Interviewer: What are the two starting sequences?

Designer: The target is the RNA polymerase subunit sigma-70 from Ruminococcus, possibly just one domain of it: MTETELTTRHWLNRAFYADKKAKALEMLVRQCRERAEGLSRCSEGNDKGRSDGAENGTENALMKLAEMERKADAQRVEAVNVLAEIQTIISGLHDDDLEAVLIHRYILFHTIEQTAEIMNYHPNTVKSKVKKAIQKLCTEMS
The binder is a nanobody, and this is the first working design: QVQLQESGGGLVQAGGSLRLSCAASGNTISRMAMGWYRQAPGKEREFVAAIFRNGSTNYADSVKGRFTISRDNAKNTVYLQMNSLKPEDTAVYYCASLIRNYWGQGTQVTVSS

Computed backbone of the complex, before any changes:
Amino acid sequence: MTETELTTRHWLNRAFYADKKAKALEMLVRQCRERAEGLSRCSEGNDKGRSDGAENGTENALMKLAEMERKADAQRVEAVNVLAEIQTIISGLHDDDLEAVLIHRYILFHTIEQTAEIMNYHPNTVKSKVKKAIQKLCTEMS
Amino acid sequence: QVQLQESGGGLVQAGGSLRLSCAASGNTISRMAMGWYRQAPGKEREFVAAIFRNGSTNYADSVKGRFTISRDNAKNTVYLQMNSLKPEDTAVYYCASLIRNYWGQGTQVTVSS
């Protein structure tokens, strides 16, 4: 595989990695929310001994939650934008079969085997079509 | 090495038109797929339009029918003609290669209502 074909494959994979990052950040938001809620329950149940340190900890946890929510939202938008870009560019192949194979592989994140099953191809046929589609994109995009 | 410089941005009324230019130096862009991207304040950068080596074009749904990407190989320049502009089109517009990661510095477009 040529350097330009590897670059094209990496470019197509941007959606997958953006999506994985968005999902990871959403998991971190859930953890931050659980921490903030836990500190709130401790503050409510600790009325007799509440200190400035406990209130500062809750405030700090809420500030971190808000920041993490902002990061997760920004990454979700980025992932959606990257997917839309790749889908638009793939549609420019003007070959319905190669377009469909790339959609399965790079938009829907199906494995070679899943794509083969869905499209009723042998897995080796899917691999060959992916290679052909990448070569065609590389010619058009490079 | 390719260097890209956008120009033609500015303030325009809604419904108006504007033409952005992207001058390339260091290598010819006639052999490269090129695109326009935009980033509004507080938002992530998004794809606008592409022109492929063979001259075919693709557009984001939000700009189809209003924007036209073109290329002048003699001037080594890519253009974005923006018609029927809306306040939502307000952004910094970037010229870029699609996969080679060459980017311009951006030009501001502001559309007043």

Interviewer: Where does the nanobody sit, and how firm is that picture?

Designer: Structures and outcomes alike are computed by a prediction model, not measured, so whether anything here really binds is unknown. In the model, the site combines target helix residues such as W11, E78, E85, T88 and I89 with the chain's end, E140, M141 and S142. From the binder's CDR1, A33 pairs backbone to backbone with M141. From CDR2, F52 packs against I89, R53 pairs backbone to backbone with E140, and N58 hydrogen-bonds to T88's backbone and to S91. From CDR3, L98 touches M141, while I99 rests on W11, M141 and S142. The binder's framework adds Y37, bonded to E85, F47 over E85, T88 and I89, and E44, whose negative charge lies close to the target's E78.

Interviewer: Take the mutant with R53N and Y59R, both in CDR2. What happens?

Designer: Computed binding stays about level, so the working design is unchanged. N53 keeps the backbone pairing with E140, and its side chain adds hydrogen bonds to the backbone of T139 and S142. Against that, the binder's I99 loses its contact with S142. Position 59 lies at the edge, only just reaching T88 as either tyrosine or arginine. The gains and losses may roughly cancel.

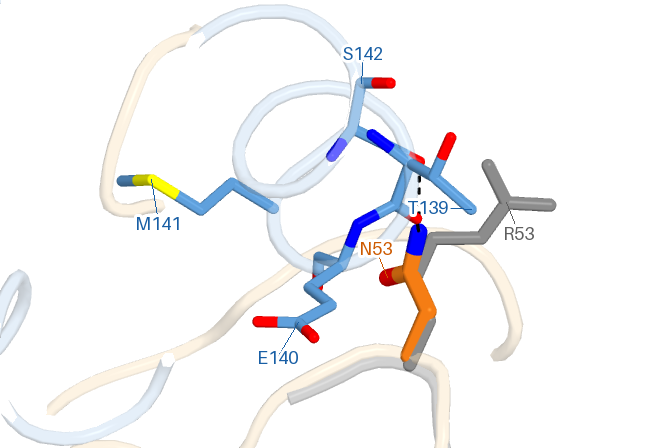
R53N in close-up, with the old side chain in gray, the new one in orange and target residues T139, E140, M141 and S142 in blue. Throughout, dashed lines are the polar contacts of just the one model drawn; only those that persist from model to model count as bonds in the text.

Interviewer: Next, A33L in CDR1 together with R53V in CDR2?

Designer: This mutant ranks about equal to the working design and is not carried forward. Its contacts do change, because the whole nanobody settles differently on the target. A33 and R53 both give up their backbone pairings, with M141 and E140 respectively. L33 only grazes I89, L137 and T139, and V53 packs against T139. Elsewhere in the binder, M32 gains T139, L98 swaps M141 for I89, and I99 swaps M141 for L137. One set of contacts seems to stand in for another.

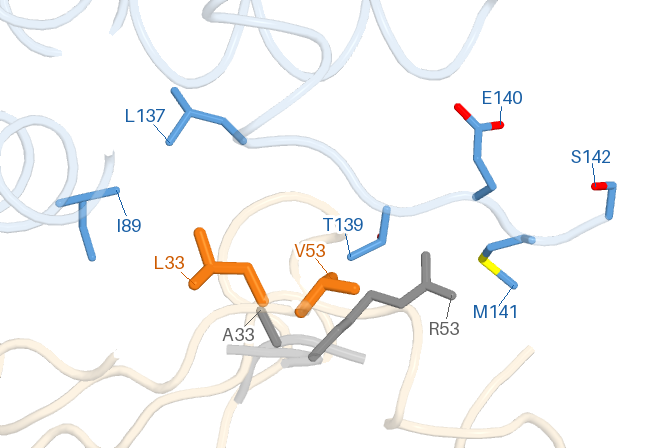
A33L and R53V in close-up, with target residues I89, L137, T139, E140, M141 and S142.

Interviewer: What about Y59L in CDR2 with L98D in CDR3?

Designer: The pair is predicted to impair binding, so the working design stands. L98 had been packing on M141 and hydrogen-bonding through its own backbone to W11, while Y59 had little contact to lose. The model finds no placement for this mutant that it trusts, so there are no new contacts to read. A likely factor is the aspartate, which puts a negative charge where a greasy side chain met the target's methionine, though the two substitutions aren't separated.

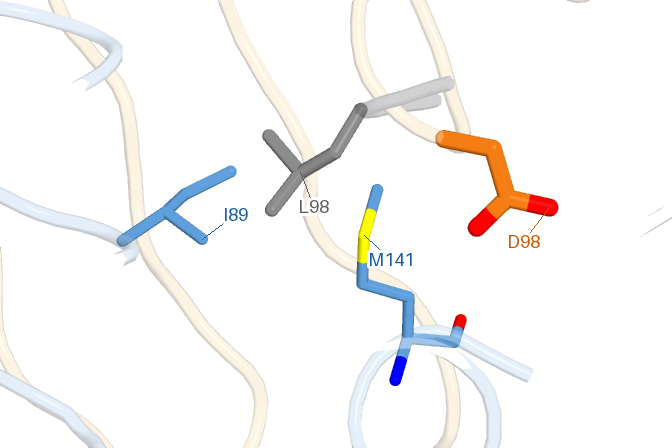
L98D in close-up, with target residues I89 and M141.

Interviewer: And N58H in CDR2 with I99W in CDR3?

Designer: This one ranks lower, and neither substitution is kept. Both positions were busy: N58 bonded to T88's backbone and to S91, and I99 packed on W11, M141 and S142. The predicted placement is again too uncertain to show what replaces those contacts. Tryptophan is much bulkier than isoleucine and may not fit between those residues, but the histidine could equally be to blame.

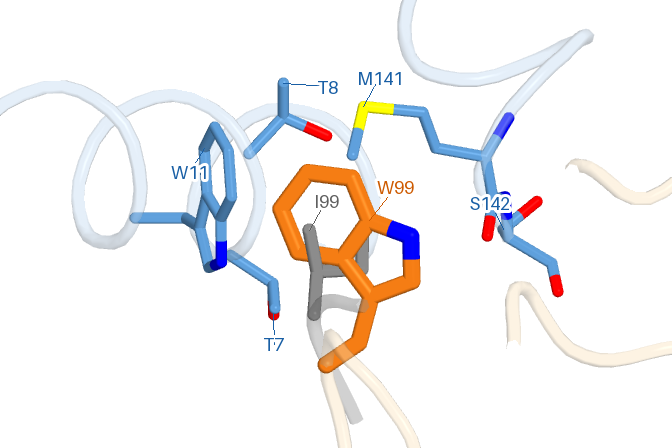
I99W in close-up, with target residues T7, T8, W11, M141 and S142.

Interviewer: Then R53K in CDR2 with R100G in CDR3?

Designer: The mutant is expected to reduce affinity, so both arginines stay. R53 was paired through its backbone with E140 and packed on it, whereas R100 only brushed S142. Lysine keeps the positive charge at 53, so lost charge there can't be the explanation. With no dependable placement for the mutant, the contacts leave the cause open.

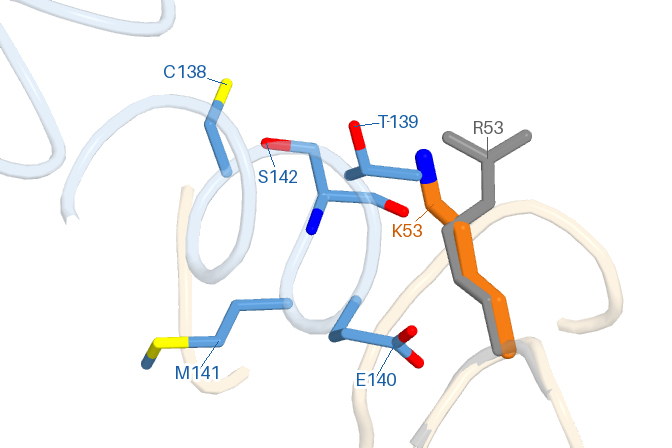
R53K laid onto the earlier design's pose, with target residues C138, T139, E140, M141 and S142.

Interviewer: R31K, in CDR1, comes alone. What does it do?

Designer: Computed binding is essentially unmoved, and the working design keeps R31. The arginine sits at the rim and barely reaches the target's S142, and the lysine does the same. Swapping one positive charge for another where contact is so thin plausibly matters little.

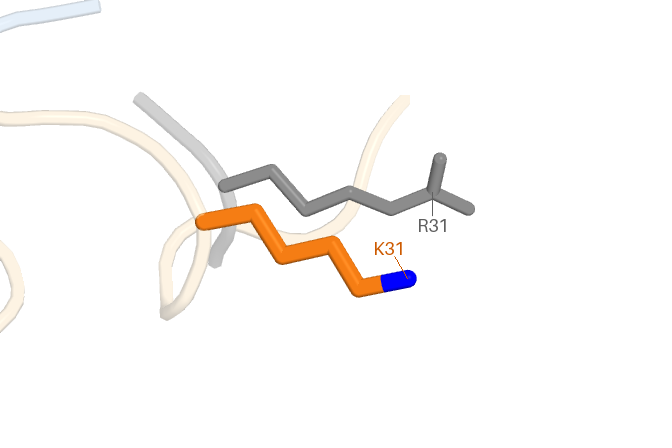
R31K in close-up, where no target residue is near enough to be drawn.

Interviewer: F52L, in CDR2, is also a single substitution. How does it fare?

Designer: It is predicted to improve binding by a large margin, and L52 enters the working design. The phenylalanine had packed on I89, whereas the leucine packs on E140. Around it, A33 now pairs backbone to backbone with S142, and N58 moves its packing from T88 to I89 while losing its bond to S91. The smaller greasy side chain may simply suit this space better than a bulky ring. Because nothing else changed, the gain belongs to this substitution.

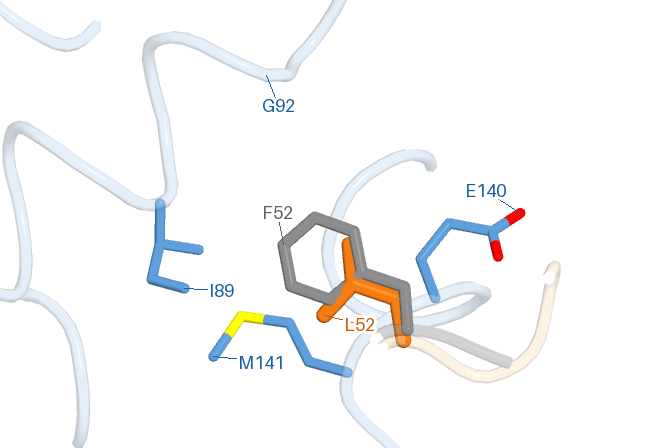
F52L in close-up, with target residues I89, G92, E140 and M141.

Interviewer: Building on L52, what do N54S in CDR2 and I99L in CDR3 do?

Designer: Together they rank higher, a plain gain, and both are carried forward. S54 keeps a hydrogen bond to E140 but gives up N54's backbone bond and packing there. L99 still covers T7, W11 and M141, picking up T8 and dropping S142. R53 also loses a bond to T139's backbone. Leucine's differently branched side chain may fit the W11 and M141 surface better, but the pair was tried only together, so the credit is shared.

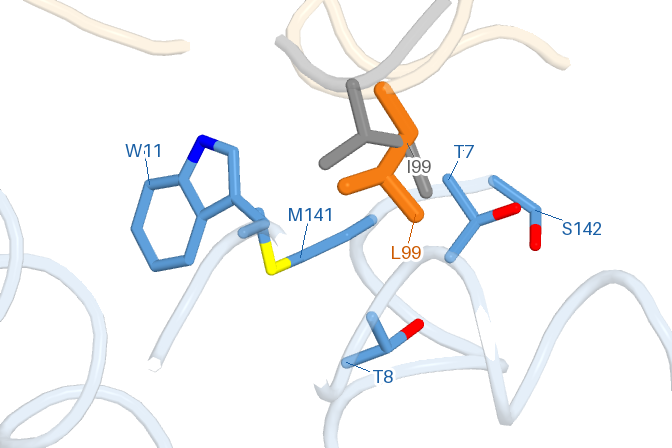
I99L in close-up, with target residues T7, T8, W11, M141 and S142.

Interviewer: Now R53S in CDR2 with R100L in CDR3?

Designer: Computed binding goes down sharply, and the arginines remain. R53 had been paired with E140 through its backbone and packed on E140 and S142, and R100 had only skimmed S142. The model offers no trustworthy placement for the mutant. Asparagine and valine at 53 cost nothing overall in the first design, so a missing arginine charge is not a sufficient reason, and the contacts supply no better one.

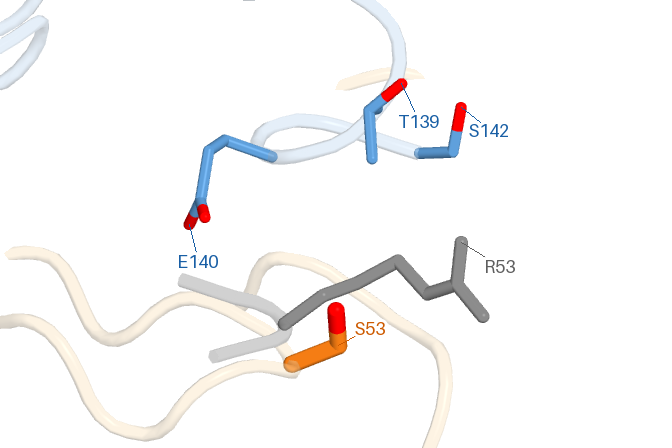
R53S laid onto the earlier design's pose, with target residues T139, E140 and S142.

Interviewer: What of M32D and A33N, neighbours in CDR1?

Designer: They are expected to reduce affinity severely, so M32 and A33 are retained. M32 lightly touched S142, while A33 packed on M141 and paired backbone to backbone with S142. No reliable placement emerges for the mutant. An added negative charge close to the target's own E140 may be unwelcome, though the asparagine's share can't be split off.

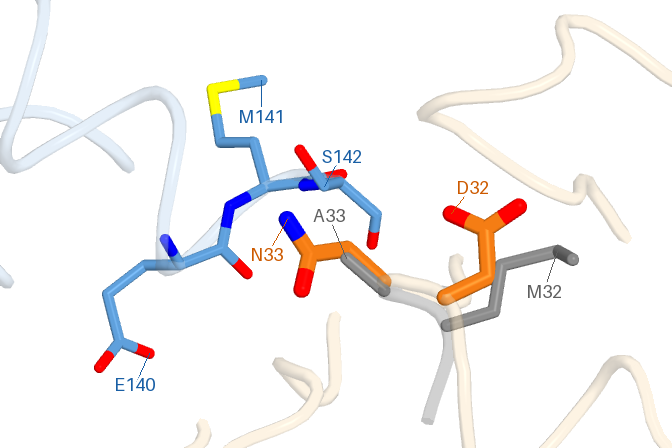
M32D and A33N laid onto the earlier design's pose, with target residues E140, M141 and S142.

Interviewer: And S56T with N58V, both in CDR2?

Designer: This mutant is predicted to improve binding clearly, and both substitutions join the working design. S56 had scarcely met H94, but T56 packs on H94 and G92. V58 gives up N58's hydrogen bond to T88's backbone, yet packs on both T88 and I89. Nearby, L52 gains G92 and L98 gains I89, while R53 loses S142. Extra greasy surface probably outweighs the lost hydrogen bond, although the two changes aren't told apart.

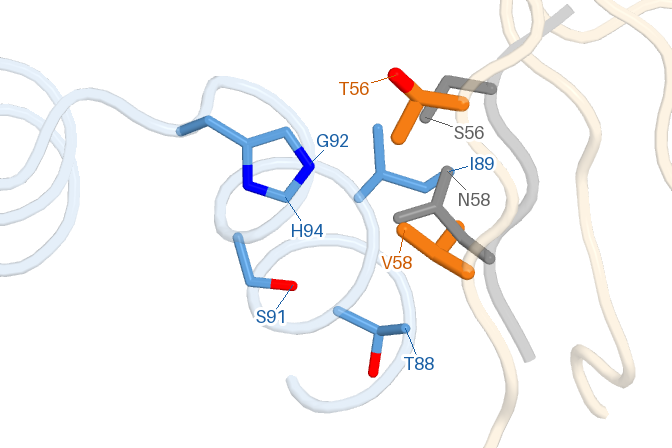
S56T and N58V in close-up, with target residues T88, I89, S91, G92 and H94.

Interviewer: With those in place, how do L52I and T56S behave in CDR2?

Designer: The pair ranks lower, so L52 and T56 stay. I52 still packs on E140 but no longer on G92. S56 falls back to a faint touch on H94 and also loses G92. The lost packing around G92 is a reasonable explanation, and both substitutions contribute to it.

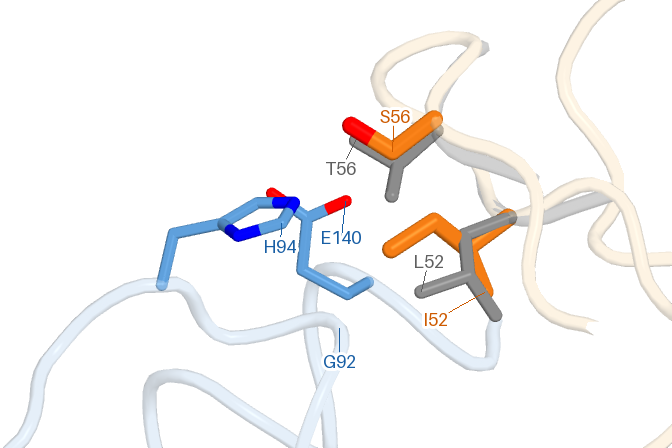
L52I and T56S in close-up, with target residues G92, H94 and E140.

Interviewer: What if R31K in CDR1 is combined with L52K in CDR2?

Designer: Computed binding drops a long way, and the working design is untouched. K31 grazes S142 just as R31 did, and that swap alone made no difference in the first design, so suspicion falls on K52. The lysine does hydrogen-bond to the backbone of I89 and G92 and still packs on E140. R100 even forms a salt bridge with E85, though it also comes close to the like-charged R14. Meanwhile A33 loses its pairing with S142, S54 its backbone bond to E140, and T56 its hold on G92. A charged side chain seems a poor substitute for a greasy one here.

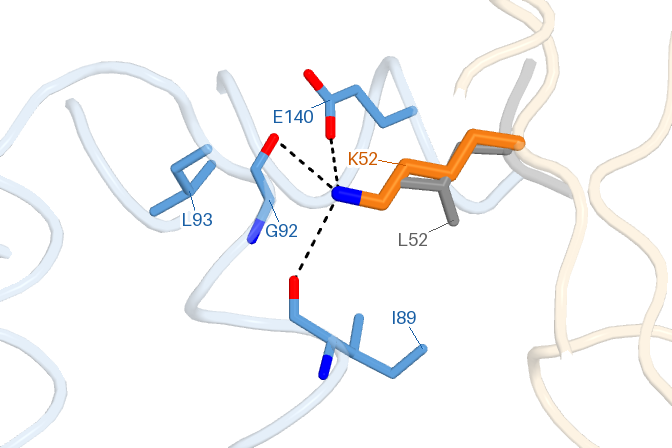
L52K in close-up, with target residues I89, G92, L93 and E140.

Interviewer: R53Y in CDR2 and L99I in CDR3?

Designer: The mutant ranks far lower, and neither change is adopted. That is hard to read from the contacts. Y53 keeps the backbone pairing with E140 and adds packing on T139 and S142. I99 holds W11 and M141 and gains T7. The only listed loss is L52's contact with G92, which looks too small to account for so large a drop.

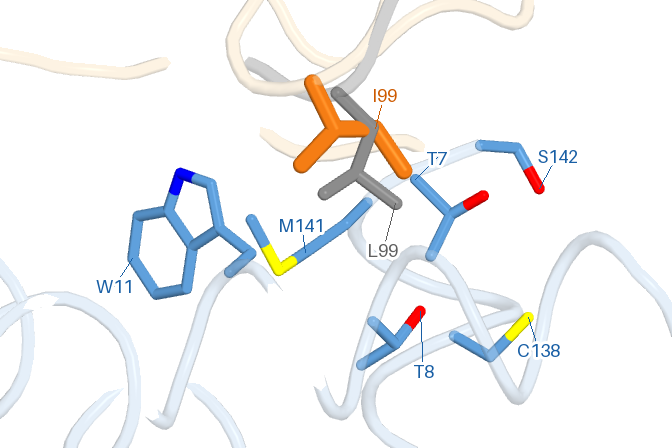
L99I in close-up, with target residues T7, T8, W11, C138, M141 and S142.

Interviewer: Y59W, in CDR2, is tried alone. Does it matter?

Designer: It leaves predicted affinity about where it was, so Y59 stays. Tyrosine and tryptophan alike barely reach T88. One aromatic ring replaces another at the edge of the site, where there is little contact to alter.

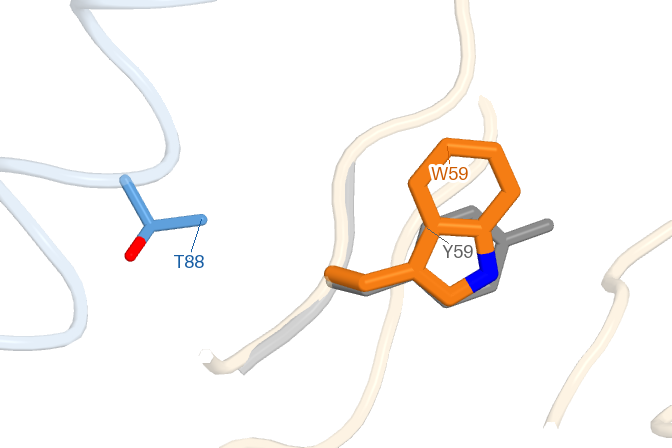
Y59W in close-up, with target residue T88.

Interviewer: A33S in CDR1 with L99F in CDR3?

Designer: Together they are predicted to impair binding, and the working design holds. S33 forms a hydrogen bond to E140's backbone but loses the packing on M141 and the backbone pairing with S142. F99 keeps W11 and M141 and adds E140. Elsewhere, L52 drops G92, V58 drops I89, and R53 trades its two-way backbone pairing with E140 for a single backbone bond. The phenylalanine's bulk may disturb its surroundings, but the serine can't be ruled out.

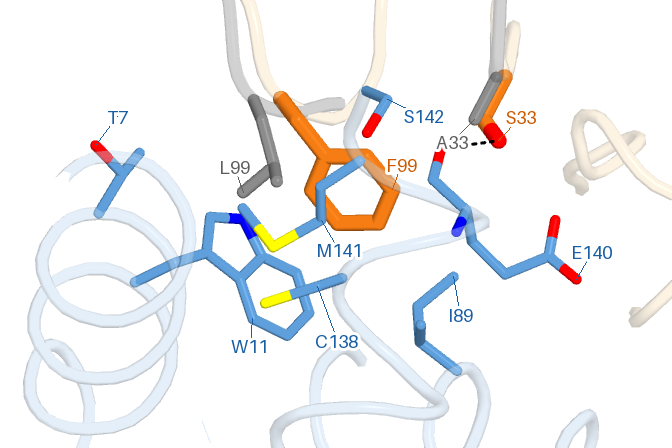
A33S and L99F in close-up, with target residues T7, W11, I89, C138, E140, M141 and S142.

Interviewer: And V58I in CDR2 with L99V in CDR3?

Designer: Computed binding goes down, so V58 and L99 are kept. I58 holds T88 and I89 and gains G92, and V99 holds W11 and M141 and gains T7. But L52 loses G92, and T56 loses both G92 and H94. The larger isoleucine may crowd those neighbours, though the valine at 99 changed at the same time.

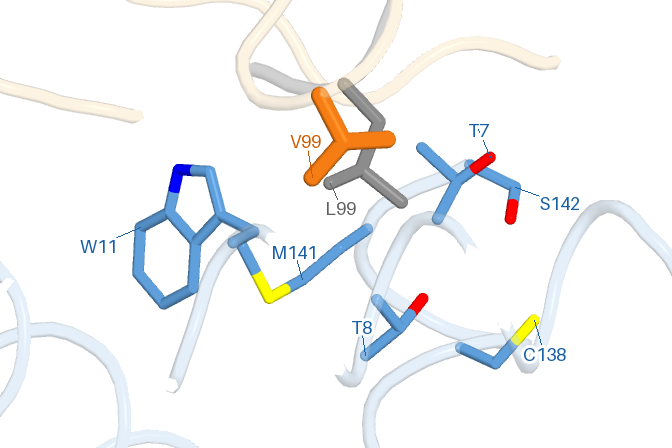
L99V in close-up, with target residues T7, T8, W11, C138, M141 and S142.

Interviewer: Which design stands at the end?

Designer: The mutant that brought in S56T and N58V remains the best. It carries F52L, N54S, S56T, N58V and I99L, and is predicted to bind far better than the start: QVQLQESGGGLVQAGGSLRLSCAASGNTISRMAMGWYRQAPGKEREFVAAILRSGTTVYADSVKGRFTISRDNAKNTVYLQMNSLKPEDTAVYYCASLLRNYWGQGTQVTVSS

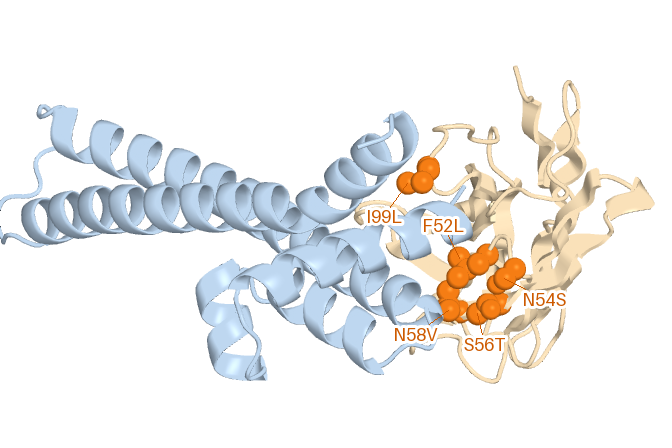
The whole final complex, with the target in pale blue, the binder in pale orange and the side chains that differ from the start as orange spheres.

Interviewer: So what does this target want from a binder?

Designer: The predictions favor compact, greasy side chains at the centre. Position 52 gives the clearest lesson: leucine beats phenylalanine on its own, while isoleucine and lysine both appear in lower-ranked pairs. At 99, leucine facing W11 and M141 is the best choice seen; isoleucine, valine, phenylalanine and tryptophan all feature in weaker mutants, but never alone. Valine at 58, against T88 and I89, and threonine at 56, beside G92 and H94, are favored as a pair.

At 33, small alanine lets the backbone pair with the target's tail, and no replacement ranks higher. L98 is best left greasy, since the one mutant with an acid there does worse. S54 keeps a hydrogen bond to E140. R53 is the safe choice, though its role is unclear: asparagine and valine were tolerated in the first design, while lysine, serine and tyrosine came in poorer pairs. The rim is forgiving, with lysine at 31 and tryptophan at 59 changing little.

What to avoid, then, is charge in the greasy centre, added bulk at 99, and anything that pulls L52 and T56 away from G92. The framework's Y37 and F47 also contribute contacts around E85, but they were never varied, so their importance is untested. The same goes for E44, whose charge sits close to E78.